# Mutating a minibinder against a mycobacterial antitoxin-domain protein

The target was an antitoxin Xre/MbcA/ParS toxin-binding domain-containing protein from Mycobacteriaceae: MLGSFDEAVGPFYDADGVARRMRLTTQTVRRRAQSHRLLACPTAEGRLVFPVFQFNPDGTAVAGLEHVLTALASGTQDRWQVALWLSTPNDQFNGRTPCDALKAGASVAVQSVAEQTADRWRH

The starting design was a 68-residue minibinder: MSKSLSDYMIERMVRLNPHLRRFMEEHGITIEDVRASNRSPEARRKRLILLAYLQGEDPGRVKALLEN

Structure prediction before any mutation:
Amino acid sequence: MLGSFDEAVGPFYDADGVARRMRLTTQTVRRRAQSHRLLACPTAEGRLVFPVFQFNPDGTAVAGLEHVLTALASGTQDRWQVALWLSTPNDQFNGRTPCDALKAGASVAVQSVAEQTADRWRH
Amino acid sequence: MSKSLSDYMIERMVRLNPHLRRFMEEHGITIEDVRASNRSPEARRKRLILLAYLQGEDPGRVKALLEN
Repeated sequence: MLGSFDEAVGPFYDADGVARRMRLTTQTVRRRAQSHRLLACPTAEGRLVFPVFQFNPDGTAVAGLEHVLTALASGTQDRWQVALWLSTPNDQFNGRTPCDALKAGASVAVQSVAEQTADRWRH
Repeated sequence: MSKSLSDYMIERMVRLNPHLRRFMEEHGITIEDVRASNRSPEARRKRLILLAYLQGEDPGRVKALLEN
């Protein structure tokens, strides 16, 4: 239900948590968010939070994430809209979330649907 | 007074996306329809139509399925 958007996209790391998990500096984490290599969503207070779903158990970002984030950015400026798309079950992926489909290795298919989605958001 | 993350996300999404605003106007969907707990079949229907847009699906197809 739409009344549980935060349940769909959470939980989150802050930038320090991502930095520790990826063995990077917080500066590098922020740069990766700016370049569509990580998904960061701004809170009302202006802080960045990073949905946990985008990370593999070893701390790396899910393969194919950058291309999907780049495609969706053409359809919206709102990173929460992007997070919601990645975390919501979708019939185009047999009821899986797009992020779960990425984790299963379907990066080309997910990127294609992301491009179609961004186009539909614009129209 | 604290605002839920869900409320913040909805308000931000509507503020930042003129296409979404036009879509909501065309389908008679208000922020109250998407913010409220599921108390009526009409609000639930509107939330499902909005979700189709957000997922990149054809809202017309979803709307037709809900009518059947």

The binder's first helix lay across a hydrophobic patch formed by target Phe5, Val9, Phe12 and Trp80, with binder Arg12 making a salt bridge to target Asp78. Its fourth helix and the following loop met the target's Thr88–Asp91 loop and the region around Trp121. All structures and effects were computed rather than measured, with each outcome drawn from a comparison of predicted interfaces.

## Step 1: I10L

Binder Ile10, in helix 1, rested against target Phe5. Replacing it with leucine was expected to leave affinity essentially unchanged. Leu10 reached the same ring, suggesting that either branching pattern fitted. The starting design remained the running best.

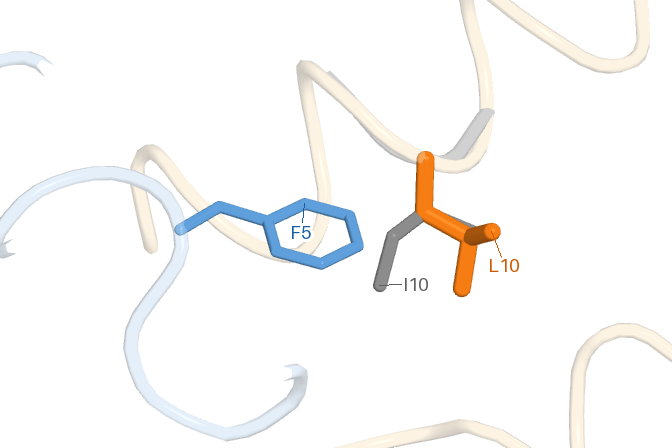
I10L beside target Phe5, with the old side chain gray, the new one orange and target residues blue. Here and below, any dashes link polar atoms that lie close in one sampled model; the text goes by what most predictions agree on, which may be fewer bonds.

## Step 2: E57D

Glu57, in the binder loop after helix 4, placed a negative charge near target Asp91. Shortening it to aspartate made no appreciable difference to predicted affinity and was not kept. Asp57 formed a backbone hydrogen bond to target Arg120, but still offered Asp91 no complementary charge.

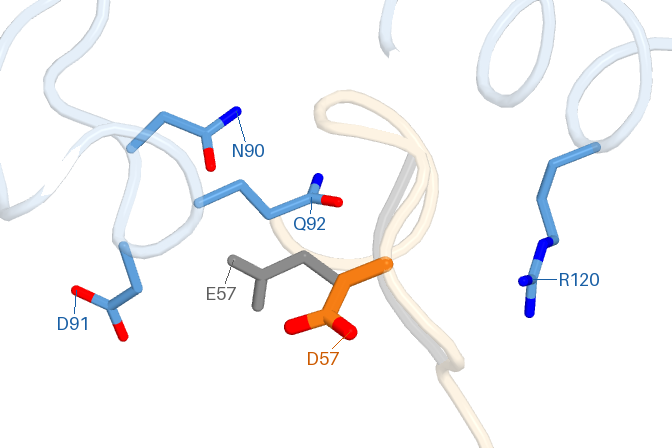
E57D with target Asp91 and Arg120.

## Step 3: S6N/L16V

In helix 1, binder Ser6 only grazed target Ser4, Phe5 and Asp6, while binder Leu16 touched target Asp78. The double mutant was expected to bind about as well as the running best and was set aside. Asn6 contacted target Ser4 and Asp6 and hydrogen-bonded to the Phe5 backbone, and Val16 still reached Asp78. The added contacts brought no evident net benefit.

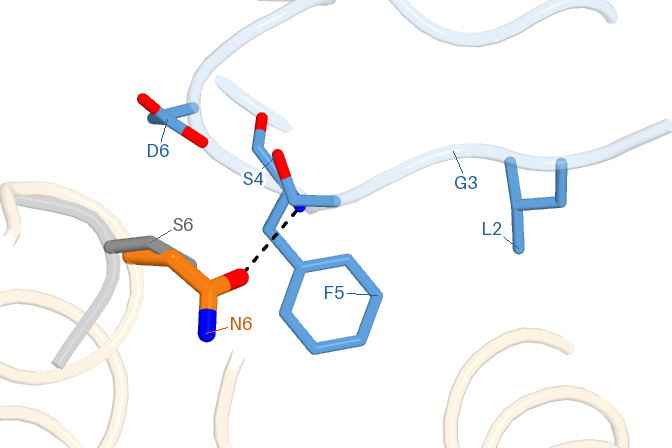
S6N near target Ser4, Phe5 and Asp6.

## Step 4: Y8T

Binder Tyr8, in helix 1, lay against target Thr43, Ala44 and Trp80 and hydrogen-bonded to the backbone of Pro42 and Thr43. Threonine was expected to reduce affinity greatly and was rejected. The mutant could not be placed reliably on the target. Threonine also has a hydroxyl, but probably lacked the reach and aromatic surface needed here.

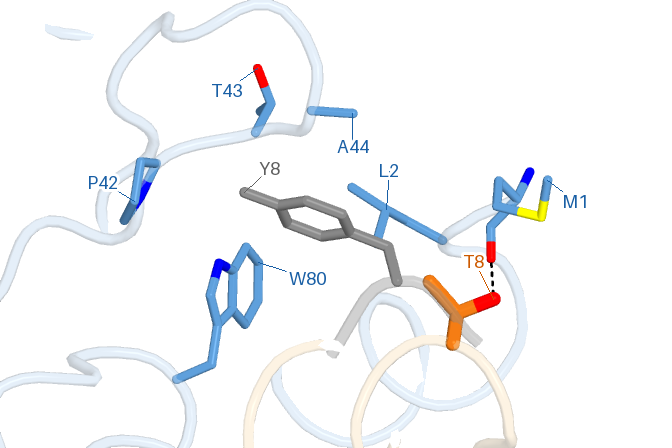
Y8T with target Pro42, Thr43, Ala44 and Trp80.

## Step 5: M13R/E57Q

Binder Met13, in helix 1, touched target Phe5 and Gln81, and binder Glu57 sat near target Asp91. A large reduction in affinity was predicted, so the pair was discarded. No dependable binding arrangement emerged. A charged arginine beside Phe5 was a plausible cause, although neither mutation was tested alone.

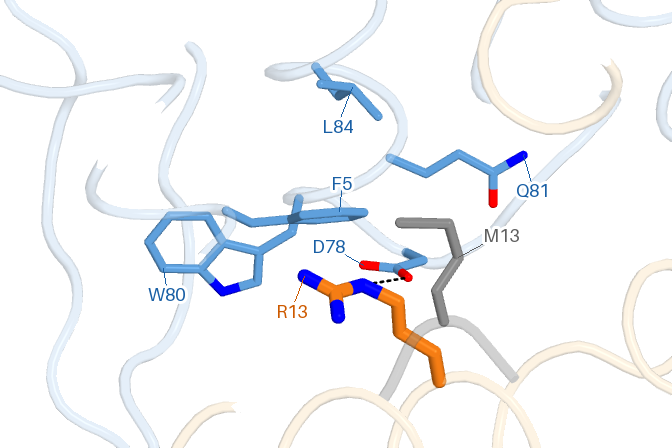
M13R among target Phe5, Trp80, Gln81 and Leu84.

## Step 6: N38S

Asn38 occupied a binder loop with no persistent target contact. Serine left the expected affinity about where it was and was not retained. It also made no lasting contact, consistent with a position outside the interface.

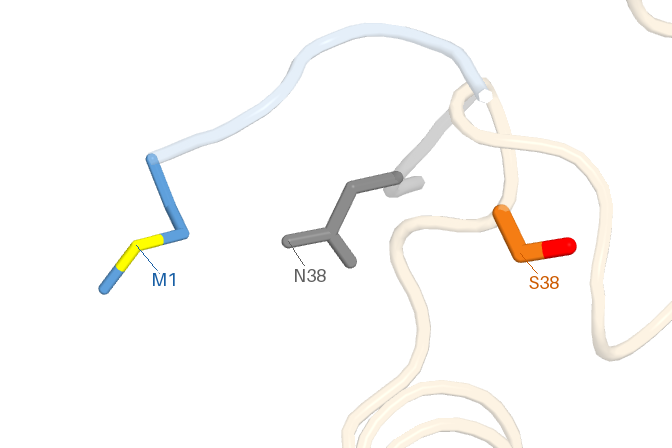
N38S shown with target Met1.

## Step 7: L51V/L54F

In helix 4, binder Leu51 touched target Thr88, while binder Leu54 touched target Gln81 and made a backbone hydrogen bond to Trp121. Together the mutations were expected to reduce affinity, and both were dropped. Val51 met target Leu2 instead of Thr88, and Phe54 kept the old contacts while adding target Leu84. These contacts did not readily explain the loss.

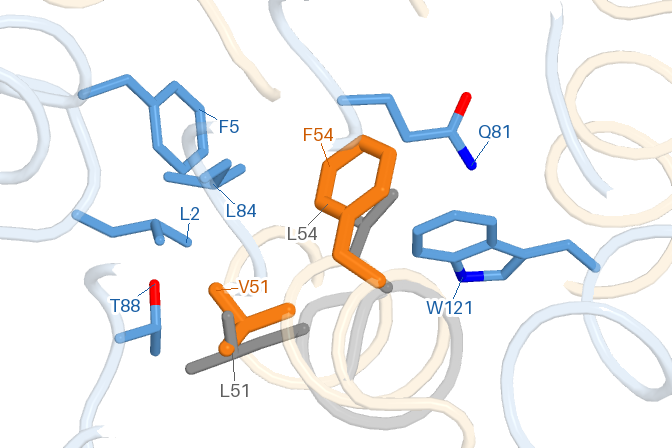
L51V/L54F with target Leu2, Gln81, Leu84, Thr88 and Trp121.

## Step 8: S6I/Y8N

Binder Ser6 skimmed the target's N-terminal segment, whereas binder Tyr8 engaged target Pro42–Ala44 and Trp80. This combination was expected to reduce affinity sharply, leaving the starting design in place. Its position on the target was uncertain. By analogy with Y8T, losing the tyrosine was the likelier cause, though Ile6 may have contributed.

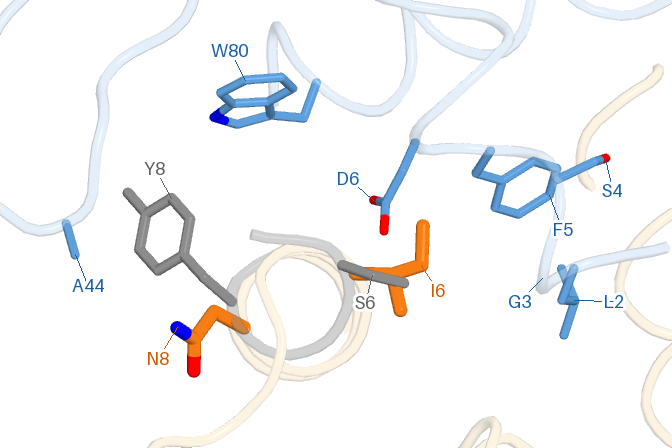
S6I/Y8N with target Phe5, Asp6, Ala44 and Trp80.

## Step 9: M1S/E57R

Binder Met1 had no regular partner on the target, and binder Glu57 still faced the like charge of target Asp91. The pair was expected to enhance affinity and became the running best. Ser1 remained unengaged, but Arg57 formed a salt bridge with Asp91 and a backbone hydrogen bond to target Arg120. Binder Gln55 also gained contact with target Asn90. Because Asp57 had made the Arg120 bond without benefit, charge reversal was the most plausible explanation, although it was not isolated from M1S.

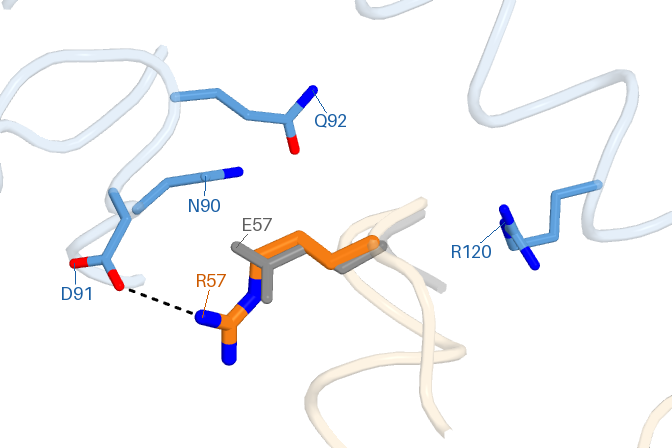
E57R with target Asn90, Asp91, Gln92 and Arg120.

## Step 10: R47F

Binder Arg47, in helix 4, made no sustained contact with the target. Phenylalanine was expected to enhance affinity, and it joined M1S/E57R in the running best. Phe47 settled against target Phe5. Elsewhere, binder Ser6 gained hydrogen bonding to target Asp6, and binder Met9 reached target Leu84. The new ring probably extended the hydrophobic cluster that helix 1 formed around Phe5.

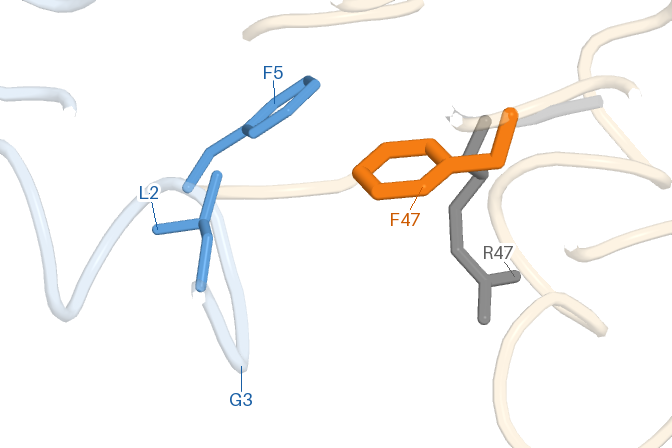
R47F near target Leu2, Gly3 and Phe5.

## Step 11: M9L/Q55A

Binder Met9 contacted target Phe5, Val9, Trp80 and Leu84. In helix 4, binder Gln55 lay against target Thr88 and Asn90, hydrogen-bonded to the Pro89 backbone, and used its own backbone to bond with Trp85, Asn90 and Gln92. Predicted affinity fell steeply, and the pair was rejected. Leu9 lost Val9 and Leu84, while Ala55 retained only the Trp85 bond. Poorer filling of the hydrophobic patch, a looser hold on the target loop, or both could have been responsible.

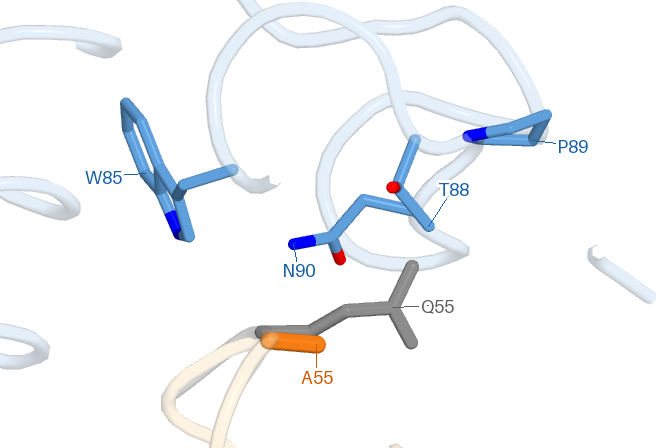
Q55A with target Trp85, Thr88, Pro89 and Asn90.

## Step 12: Y8T/R57H

Binder Tyr8 still bridged target Pro42–Ala44 and Trp80, while binder Arg57 paired with target Asp91 and touched Gln92. Changing both was expected to reduce affinity severely, so the running best stood. No trustworthy complex was obtained. Y8T alone had been similarly damaging, so the effect of histidine, which is usually uncharged at neutral pH, could not be judged.

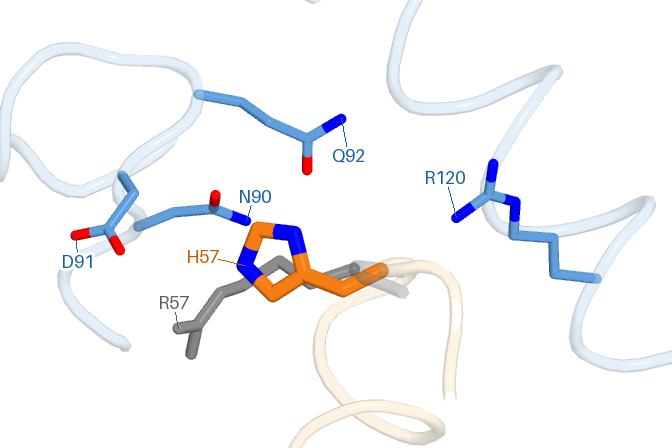
R57H near target Asp91 and Gln92.

## Step 13: I10L

Binder Ile10 now shared target Phe5 with binder Phe47. In this setting, leucine was again predicted to be roughly neutral and was not adopted. Leu10 kept the Phe5 contact. Binder Met9 and Leu51 lost touch with target Leu84 and Leu2, respectively, suggesting that those contacts were dispensable.

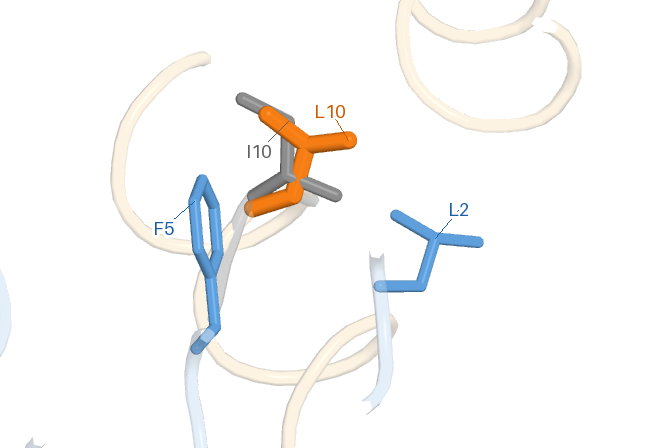
I10L with target Leu2 and Phe5.

## Step 14: L5N/H19Q

Binder Leu5, in helix 1, nestled against target Asp6, Phe12 and Trp80. Binder His19, in helix 2, touched target Trp121 and Arg122 and hydrogen-bonded to the latter's backbone. The mutations were expected to reduce affinity by a wide margin and were discarded. Asn5 kept only Asp6, and Gln19 held Arg122 but lost Trp121. Hydrogen bonds from binder Ser6 to target Asp6 and from binder Tyr8 to target Thr43 also disappeared. Lost packing against aromatic rings probably mattered, but the cost could not be assigned to either position.

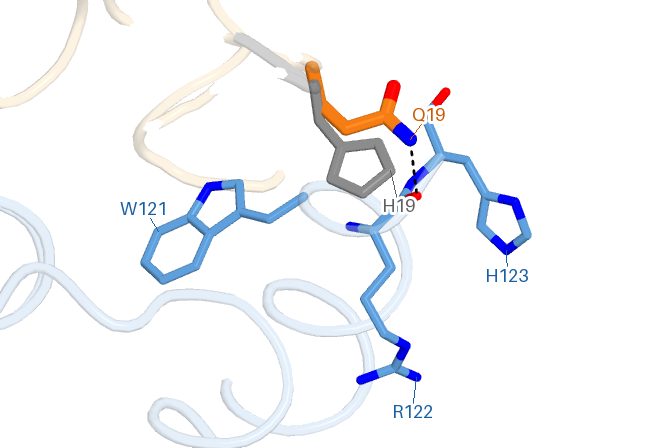
H19Q beside target Trp121, Arg122 and His123.

## Step 15: D58N

The binder loop residue Asp58 merely brushed target Arg120. Little change in affinity was expected from asparagine, which was not carried forward. Asn58 was equally peripheral, so the charge here apparently mattered little.

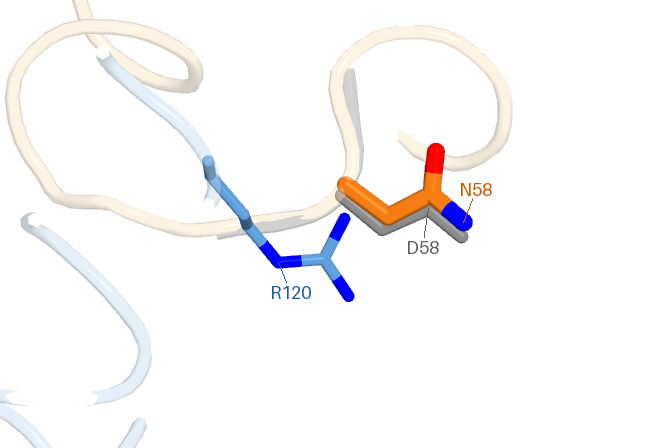
D58N with target Arg120.

## Step 16: R22L/Y53F

Binder Arg22, in helix 2, made glancing contact with target Arg122 and His123. Binder Tyr53, in helix 4, leaned on target Trp121 and hydrogen-bonded to it through both backbone and side chain. Affinity was expected to stay about level, and the running best was unchanged. Leu22 had no stable contact, while Phe53 preserved the packing and its own backbone bond. The tyrosine hydroxyl therefore seemed unnecessary here.

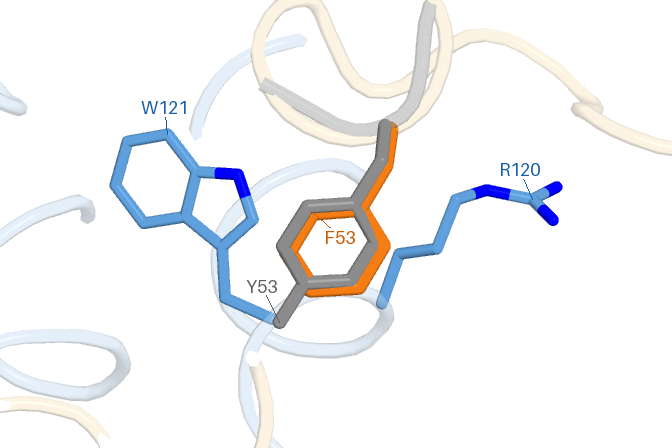
Y53F beside target Arg120 and Trp121.

## The resulting design

The best design overall carried M1S/R47F/E57R: SSKSLSDYMIERMVRLNPHLRRFMEEHGITIEDVRASNRSPEARRKFLILLAYLQGRDPGRVKALLEN

Its interface was modelled with confidence, and it was expected to bind more tightly than the starting design.

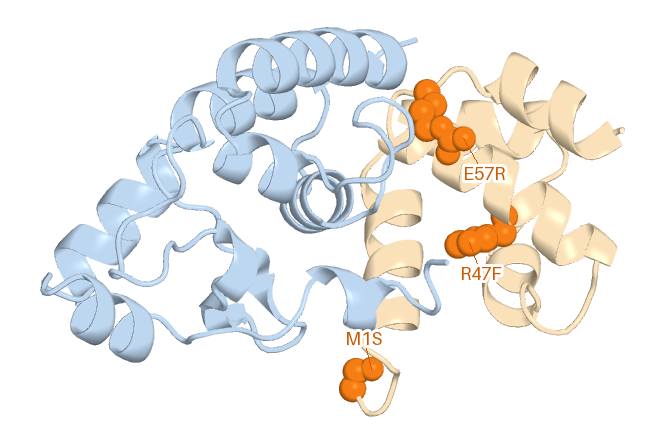
The final complex, with the target pale blue, the binder pale orange and the M1S/R47F/E57R side chains as orange spheres.

## What the predictions favored

The predictions favored hydrophobic coverage of target Phe5 and Trp80, supplied by binder Leu5, Met9 and Met13 and extended by Phe47. Binder Tyr8, whose long aromatic side chain reached the target backbone at Pro42 and Thr43, had the clearest case for preservation. Across the site, the preferred design placed a positive Arg57 opposite target Asp91, a hydrogen-bonding Gln55 along the same target loop, and the rings of binder His19 and Tyr53 against target Trp121. Of these preferences, only those at binder positions 8 and 47 rested on single mutations.

Binder positions 10, 38 and 58 tolerated conservative changes, as position 53 apparently did. The predictions argued against a small polar residue at binder position 8. With the uncertainty of paired mutations, they also discouraged charge at 13, amides at 5 and 19, leucine at 9 with alanine at 55, and valine at 51 with phenylalanine at 54.